# A nanobody interface with a bacterial DUF1653 domain-containing protein

A leucine in a short helix of the target, a bacterial DUF1653 domain-containing protein, lay at the center of the site, surrounded by nanobody side chains. Every effect on binding reported here, like every structure, came from computation rather than experiment.

Target: MPGTVLAVDQTDTETLAVVPGRYRHFKGGYYDVLGTAEDSETSAMLVIYRRSGETAMWARPVGMFLETVVLNGSRVPRFRPVDA

Starting nanobody: QVQLQESGGGLVQAGGSLRLSCAASGRTFSIHDIGWFRKAPGKEREFVAAINAKTGNAYYADSVKGRFAFSRDNAKNTVYLQMNSLKPEDTAVYYCVALTDNSSSGGYTVYTYYWGQGTQVTVSS

In silico complex, binder last:
């Protein structure tokens, strides 16, 4: 989304809002959050996750993981927690 | 290792109040964040409130802002959640959760999650 920038300091400090478990992406598809890590050089808090059933891991700042998107005129979370 | 023990749940009428407690023991110096999640039947587990131990900043889910207040007694390694103006939709099992850091060497600190056993809160209309 051009022109949209999350403030890194705001949502990146809400680390416990993300916990390990399964999440559904708003476009459909499942991801597993494995946990969180802190980058020792930058102090960034990162969500460690992967597409369900795959081994490659990805890292994303907590704030970006928590962001909302507009879907059909409503704001929804980009990743919604689901029961396994 | 950290162990968490919740207390303070119960049955309350709508509009009432409860205070939840979570006592932490073990390696409590390693706690980075501590807070609360809740789980109601038929719903996904939901973040409620937490506090960052470094900054002292509490943060809340939108659904509870203005009604719930987080506090901490550092001497007792205990956190509290004051729940006011309770509604039937607040009915859930409330879990204390702590995010802890392990000692690190190198480029990353890996965080570990510890969960309590939960305490039932039931809000009747």
């Amino acid at each position: 989304m051009p022109g949209t920038v999350l403030a890194v300091d705001q949502t990146d400090t809400e680390t416990l809002a993300v916990v390990p478990g399964r999440y559904r992406h708003f476009k459909g598809g499942y991801y597993d959050v494995l946990g969180t890590a802190e980058d020792s050089e930058t102090s960034a808090m990162l969500v460690i996750y992967r597409r369900s059933g795959e081994t490659a891991m990805w890292a994303r700042p907590v704030g970006m993981f928590l962001e909302t998107v507009v879907l059909n005129g409503s704001r929804v979370p980009r990743f919604r927690p689901v029961d396994a | 290792q950290v162990q968490l023990q919740e207390s303070g749940g119960g049955l309350v009428q709508a509009g009432g109040s409860l205070r939840l407690s979570c006592a932490a023991s073990g390696r409590t110096f390693s706690i980075h964040d501590i807070g609360w999640f809740r789980k109601a039947p038929g719903k996904e587990r939901e973040f409620v409130a937490a506090i960052n131990a470094k900054t002292g900043n509490a943060y809340y889910a939108d659904s509870v802002k203005g009604r719930f207040a987080f506090s901490r007694d550092n001497a007792k390694n205990t956190v509290y959640l004051q729940m006011n103006s309770l509604k039937p939709e607040d009915t859930a099992v409330y879990y204390c959760v702590a995010l802890t850091d392990n000692s690190s060497s190198g480029g990353y600190t890996v965080y570990t999650y510890y969960w309590g056993q939960g305490t039932q809160v039931t809000v009747s209309s």

Residues are numbered sequentially along each chain, without an antibody numbering scheme. Target Leu16 contacted binder Asp33, Phe37, Phe47, Ala50, Tyr59, Val97, Leu99 and Tyr113, while the binder's CDR3 ran alongside target Thr36 to Ser40. Edited residues always belong to the binder, and each mutant was built on the running best, initially the starting design.

## The helix and the neighboring strand

With Asp33 to Gln (CDR1), Asn52 to His (CDR2) and Thr109 to Val (CDR3), predicted affinity was roughly maintained, and the edits were not kept. Gln33 added hydrogen bonds to target Thr13, Thr15 and Leu16, and His52 lay against target Thr11 to Thr13. Position 109 lost its backbone hydrogen bond to target Glu38, so gains and losses may have canceled.

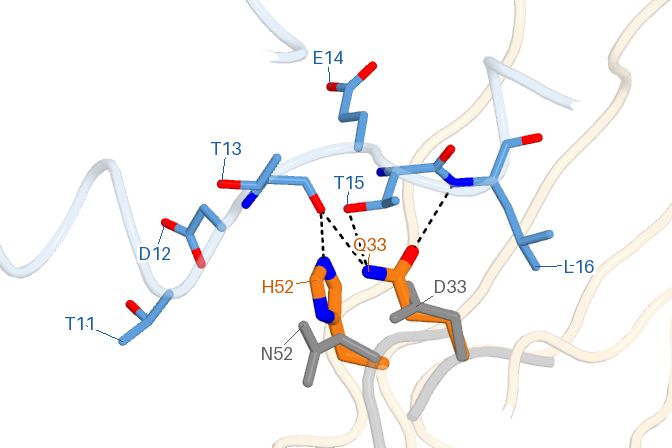
Asp33 to Gln and Asn52 to His beside target Thr11 to Leu16, with old side chains gray, new ones orange and target residues blue. The close-ups each come from a single predicted structure, whose polar contacts are dashed; a bond that most other predictions lack is treated as absent in the text.

The mutant combining Tyr59 to Thr (CDR2) and Tyr113 to Lys (CDR3) was predicted to perform far worse than the running best and could not be placed reliably. Tyr59 had hydrogen-bonded to the backbone of target Thr15 and Leu16, while Tyr113 had covered target Leu16, Val19 and Pro20. Threonine probably lacked the reach, and lysine brought charge to a nonpolar patch.

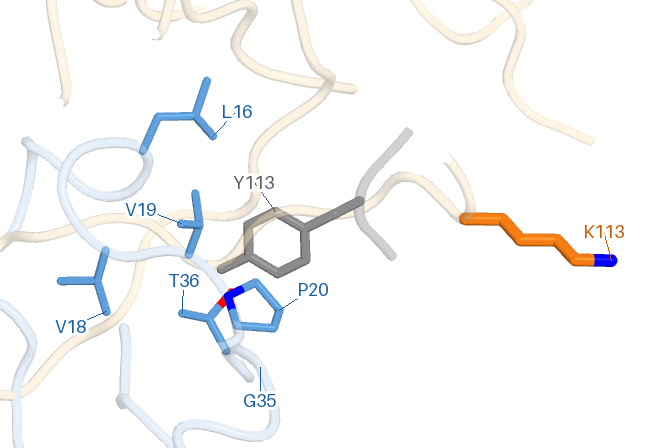
Tyr113 to Lys, laid onto the earlier pose, near target Leu16, Val19, Pro20 and Thr36.

Bearing Tyr111 to Leu and Tyr113 to Phe in CDR3, the binder was expected to bind less strongly. Packing largely survived, but Tyr111's hydrogen bond to target Glu38 vanished, as did Tyr113's to target Val18 and Thr36, suggesting that the hydroxyls mattered. Binder Asp101 also sat close to the like-charged Glu38.

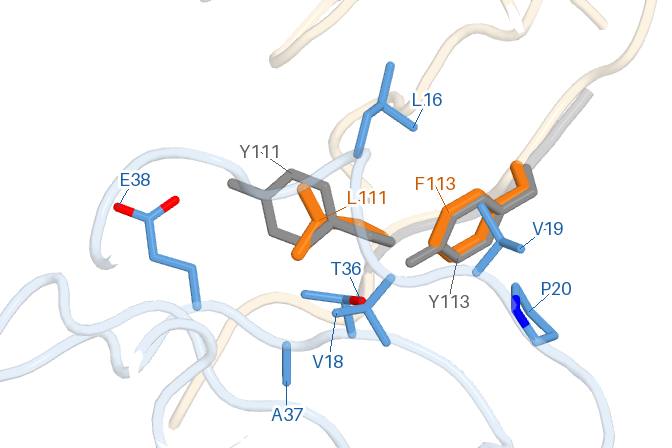
Tyr111 to Leu and Tyr113 to Phe near target Val18, Val19, Thr36 and Glu38.

With Asp33 to His and the CDR3 edits Val97 to Thr and Leu99 to Ser, the modelled complex seemed far more loosely bound, with no dependable arrangement. All three original residues had touched target Leu16, whose nonpolar side chain may have been poorly served by polar replacements for valine and leucine.

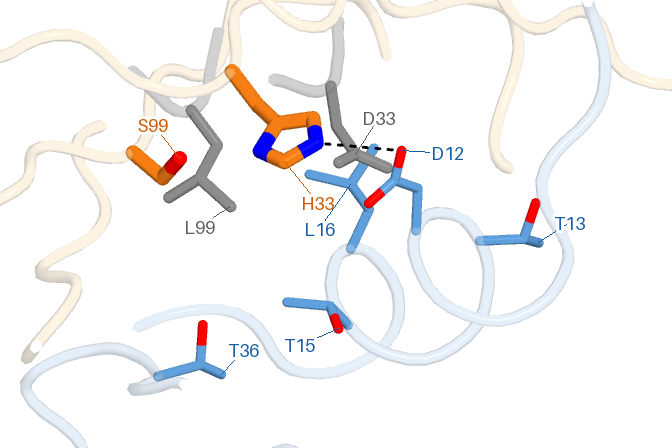
Asp33 to His and Leu99 to Ser near target Thr13, Thr15 and Leu16.

Leu99 to Pro with Tyr108 to Phe (CDR3) left the predicted hold much looser and the binding mode uncertain. Leu99 had rested against target Thr15 and Leu16, and Tyr108 against target Asp39. Proline could have reduced packing and distorted the loop, although its effect was not isolated.

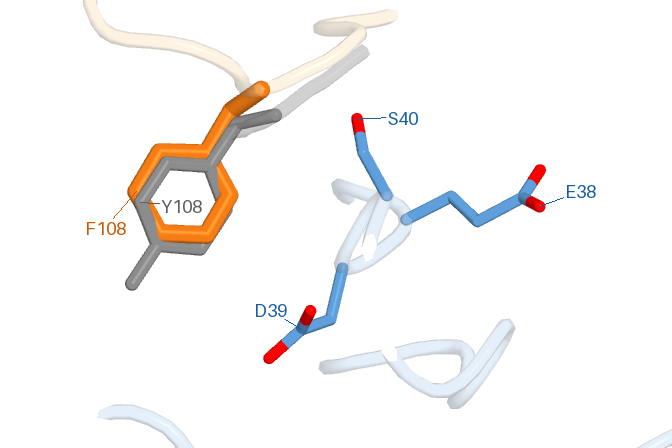
Tyr108 to Phe, laid onto the earlier pose, near target Glu38, Asp39 and Ser40.

Here Tyr59 to Ile and Gly107 to Thr (CDR3) sharply lowered computed binding. Thr107 retained glycine's backbone hydrogen bonds to target Ser40. Ile59 touched target Thr13 and Glu14 but could not reproduce tyrosine's bonds to the helix backbone, the likelier cause of the decline.

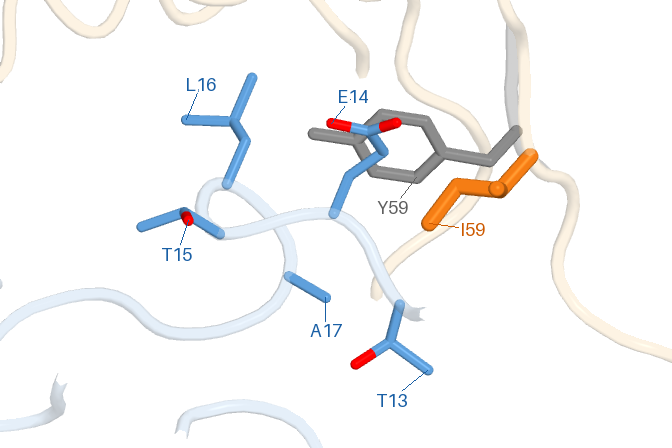
Tyr59 to Ile beside target Thr13 to Ala17.

For the mutant with Ala50 to Leu (CDR2), Tyr59 to Lys and Leu99 to Ala, predicted affinity decreased greatly, and no convincing complex emerged. The edits added bulk on one side of target Leu16, removed it from another and discarded the tyrosine bonded to its backbone. Any of these could have been responsible.

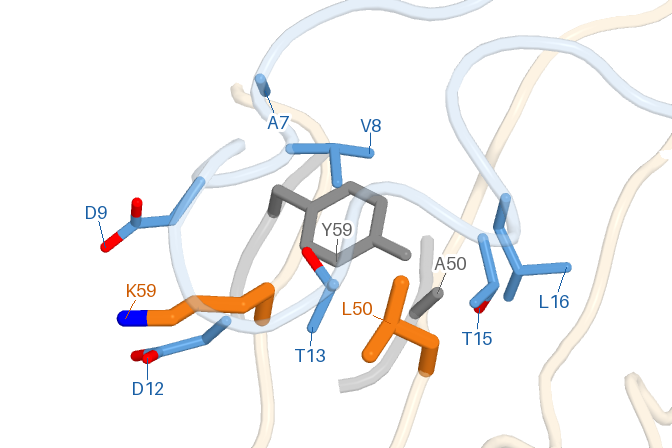
Ala50 to Leu and Tyr59 to Lys near target Asp12, Thr13, Thr15 and Leu16.

## CDR3 and its flanking contacts

A mutant with Gly107 to Arg, Tyr108 to Arg and Tyr113 to Phe performed worse than the running best in the predictions. Despite nearby acidic target residues, neither arginine found a lasting partner, and the contacts with target Asp39 and Ser40 disappeared, along with binder Thr109's backbone bond to target Glu38. Phe113 again preserved packing without hydrogen bonds.

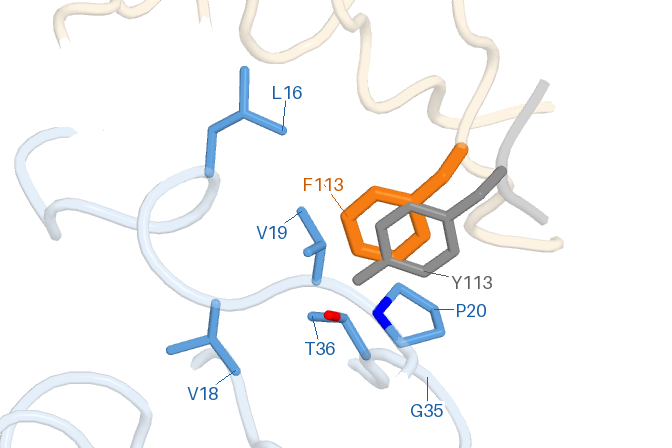
Tyr113 to Phe near target Leu16, Val18, Val19, Pro20 and Thr36.

Carrying Tyr59 to His and Tyr113 to Leu, the binder was predicted to bind far less strongly, and its position was unresolved. Histidine is shorter than tyrosine and leucine has no hydroxyl, so the hydrogen bonds of both positions were plausibly compromised.

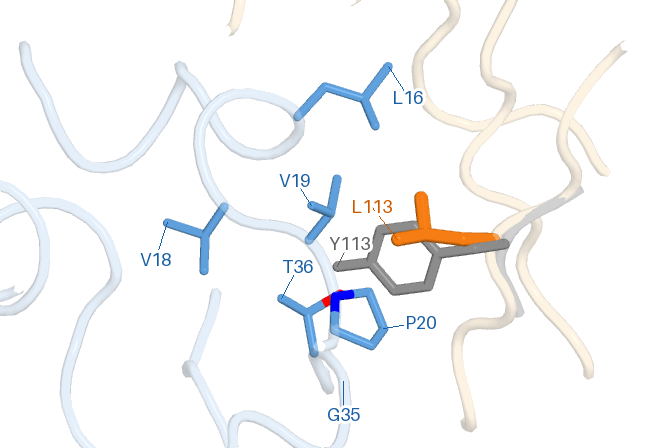
Tyr113 to Leu, laid onto the earlier pose, near target Leu16, Val19, Pro20 and Thr36.

With Asp101 to Arg, Thr109 to Val and Val110 to Leu in CDR3, the modelled complex seemed more tightly bound, and this mutant became the running best. Asp101 had lacked a stable contact, whereas Arg101 formed a salt bridge with target Glu38. Val109 kept the backbone bond this time and leaned against Glu38, while Leu110 remained peripheral. The charge reversal was a plausible contributor, though never tested alone.

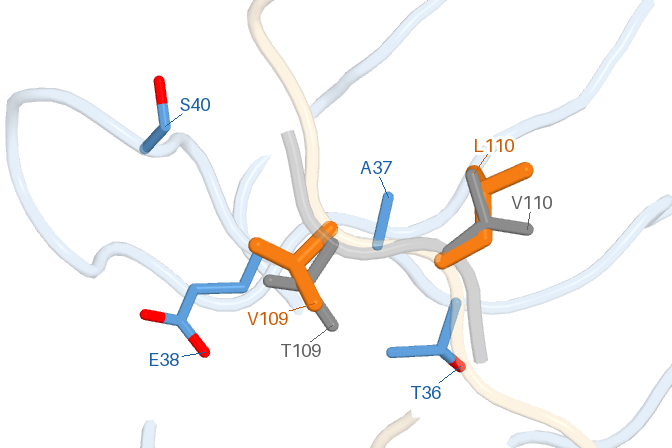
Thr109 to Val and Val110 to Leu near target Thr36, Ala37, Glu38 and Ser40.

## The approach to the helix and the acidic loop

Asp33 to Gln and Asn52 to His, now added to that design, tightened the predicted hold and were carried forward. Asp33 had only touched target Leu16, but glutamine's longer, neutral amide hydrogen-bonded to target Thr13, Thr15 and Leu16. His52 replaced a glancing contact with bonds to the backbone of target Thr11 and Thr13. The same pair had accompanied no net gain in the first mutant, which lacked Arg101 and Leu110 and had lost the backbone bond to target Glu38.

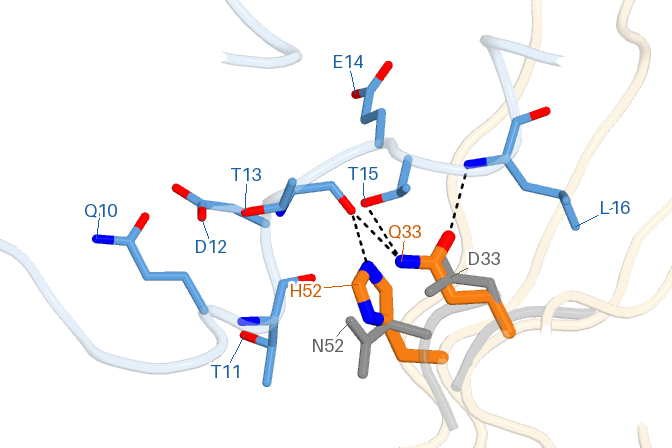
Asp33 to Gln and Asn52 to His beside target Gln10 to Leu16.

Here His32 to Tyr (CDR1) and Gly107 to Arg raised computed binding, giving a new running best. His32 had only brushed target Met45, whereas Tyr32 packed against it and hydrogen-bonded to target Gln10 and Thr15. Arg107 kept the backbone bonds to target Ser40 and added salt bridges with target Asp39 and Glu41. Its earlier lack of contacts beside binder Arg108 suggested that it depended on its surroundings, perhaps including Tyr108.

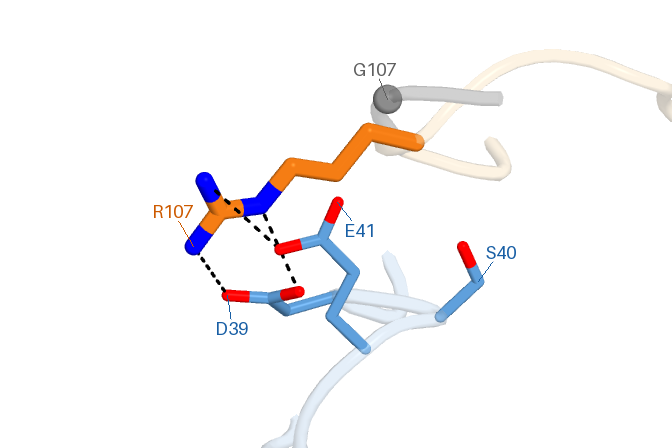
Gly107 to Arg beside target Asp39, Ser40 and Glu41.

With the CDR3 edits Gly106 to Asn, Val109 to Ile and Leu110 to Arg, predicted affinity decreased. Asn106 and Arg110 gave up their predecessors' marginal contacts, and Ile109 lost the backbone bond to target Glu38. Binder Arg107 also lost target Asp39 and its backbone pairing with target Ser40, as though the loop had shifted.

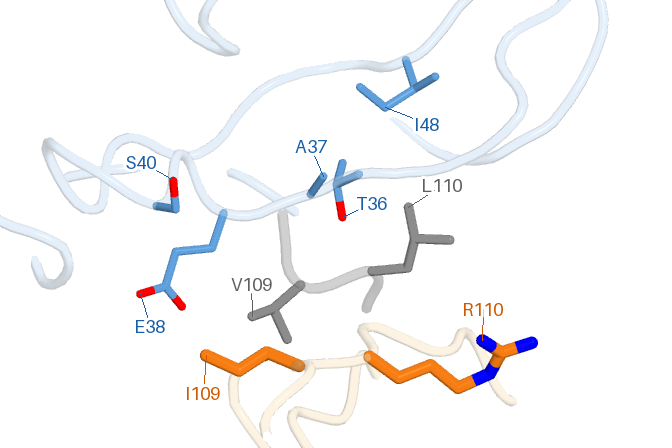
Val109 to Ile and Leu110 to Arg near target Thr36, Ala37, Glu38 and Ser40.

The mutant with Tyr32 to Glu, Val97 to Leu and Arg107 to Met was predicted to fare far worse than the running best. Leu97 still met target Leu16, but Glu32 retained none of tyrosine's contacts. Uncharged Met107 kept the bonds to target Ser40 without the salt bridges, so losses at both sites probably contributed.

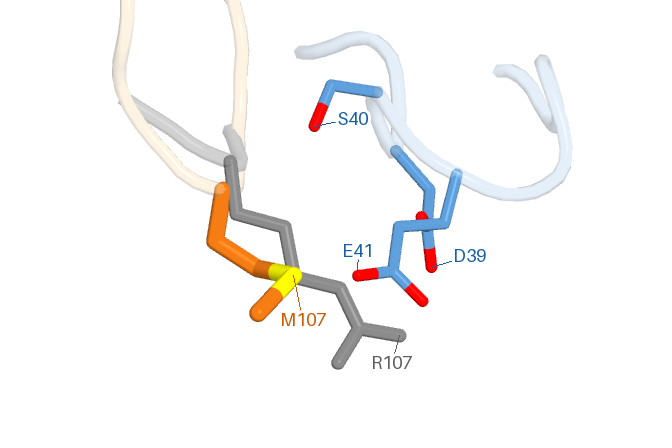
Arg107 to Met beside target Asp39, Ser40 and Glu41.

Bearing Arg107 to Lys and Tyr111 to Thr, the binder was expected to bind less strongly. Lysine preserved the salt bridges, pointing suspicion toward Thr111, which bonded to target Thr36 but no longer reached target Glu38 or Met45. Binder Tyr32 also lost its contacts with target Gln10 and Thr15.

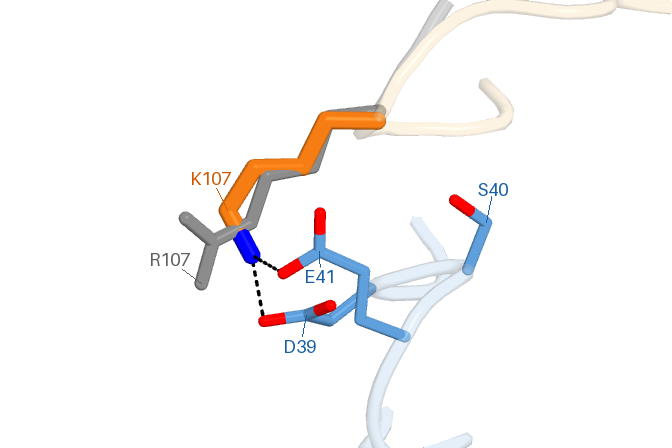
Arg107 to Lys beside target Asp39, Ser40 and Glu41.

## CDR1 and the pocket around the leucine

With Ile34 to Thr (CDR1) and Leu99 to Glu, the modelled complex seemed more loosely bound. Position 34 grazed target Leu16 before and after. Glu99 kept leucine's packing and gained a hydrogen bond to target Thr15, but binder Tyr32 lost its bonds to target Gln10 and Thr15. A carboxylate beside Leu16 may also have been costly to bury.

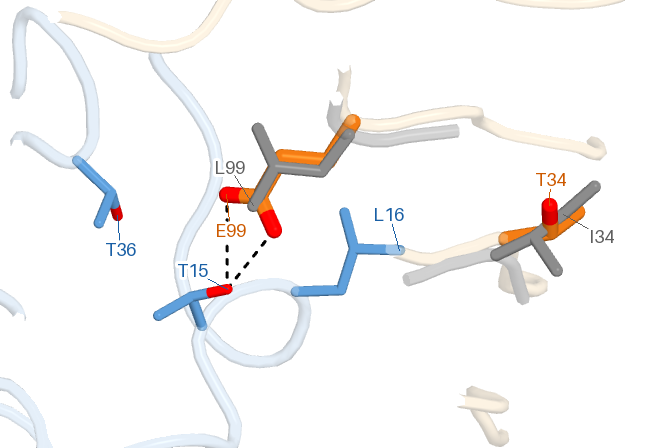
Ile34 to Thr and Leu99 to Glu near target Thr15, Leu16 and Thr36.

Tyr32 to Leu with Gly35 to Phe (CDR1) left the predicted hold far looser, without a trustworthy placement. Leucine could not supply tyrosine's hydrogen bonds, and a ring replacing a glycine at the edge of target Leu16 may have crowded the pocket.

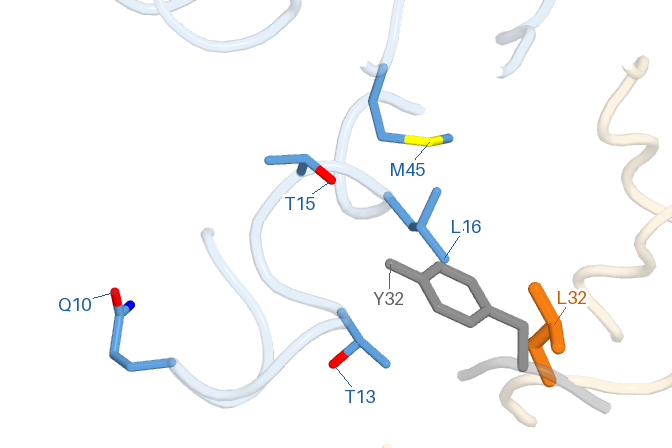
Tyr32 to Leu near target Gln10, Thr15 and Met45.

## What the target favors

The best design overall carried His32 to Tyr, Asp33 to Gln, Asn52 to His, Asp101 to Arg, Gly107 to Arg, Thr109 to Val and Val110 to Leu. Its interface was modelled with confidence, and its predicted binding was far better than the starting design's.

Final nanobody: QVQLQESGGGLVQAGGSLRLSCAASGRTFSIYQIGWFRKAPGKEREFVAAIHAKTGNAYYADSVKGRFAFSRDNAKNTVYLQMNSLKPEDTAVYYCVALTRNSSSGRYVLYTYYWGQGTQVTVSS

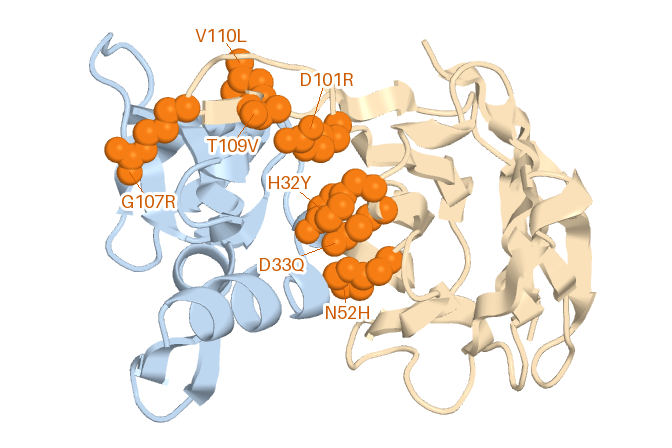
The whole final complex, with the target pale blue, the binder pale orange and side chains that differ from the start as orange spheres.

The predictions favored a nonpolar pocket for target Leu16, lined by binder Phe47, Ala50, Val97 and Leu99. Around it, they favored side chains able to hydrogen-bond to target Gln10 through Leu16: binder Tyr32, Gln33, His52 and Tyr59. Binder Tyr111 and Tyr113 combined packing with hydrogen bonds, to target Glu38 and to target Val18 and Thr36, respectively. The acidic stretch of target Glu38, Asp39 and Glu41 suited positive charge at binder positions 101 and 107, with backbone pairing intact at 107, 109 and 111.

The predictions disfavored mutants that replaced these tyrosines or Leu99, added bulk around the pocket, or put arginine at binder position 108 or 110. Because edits always came in groups, these preferences remained inferences about individual positions.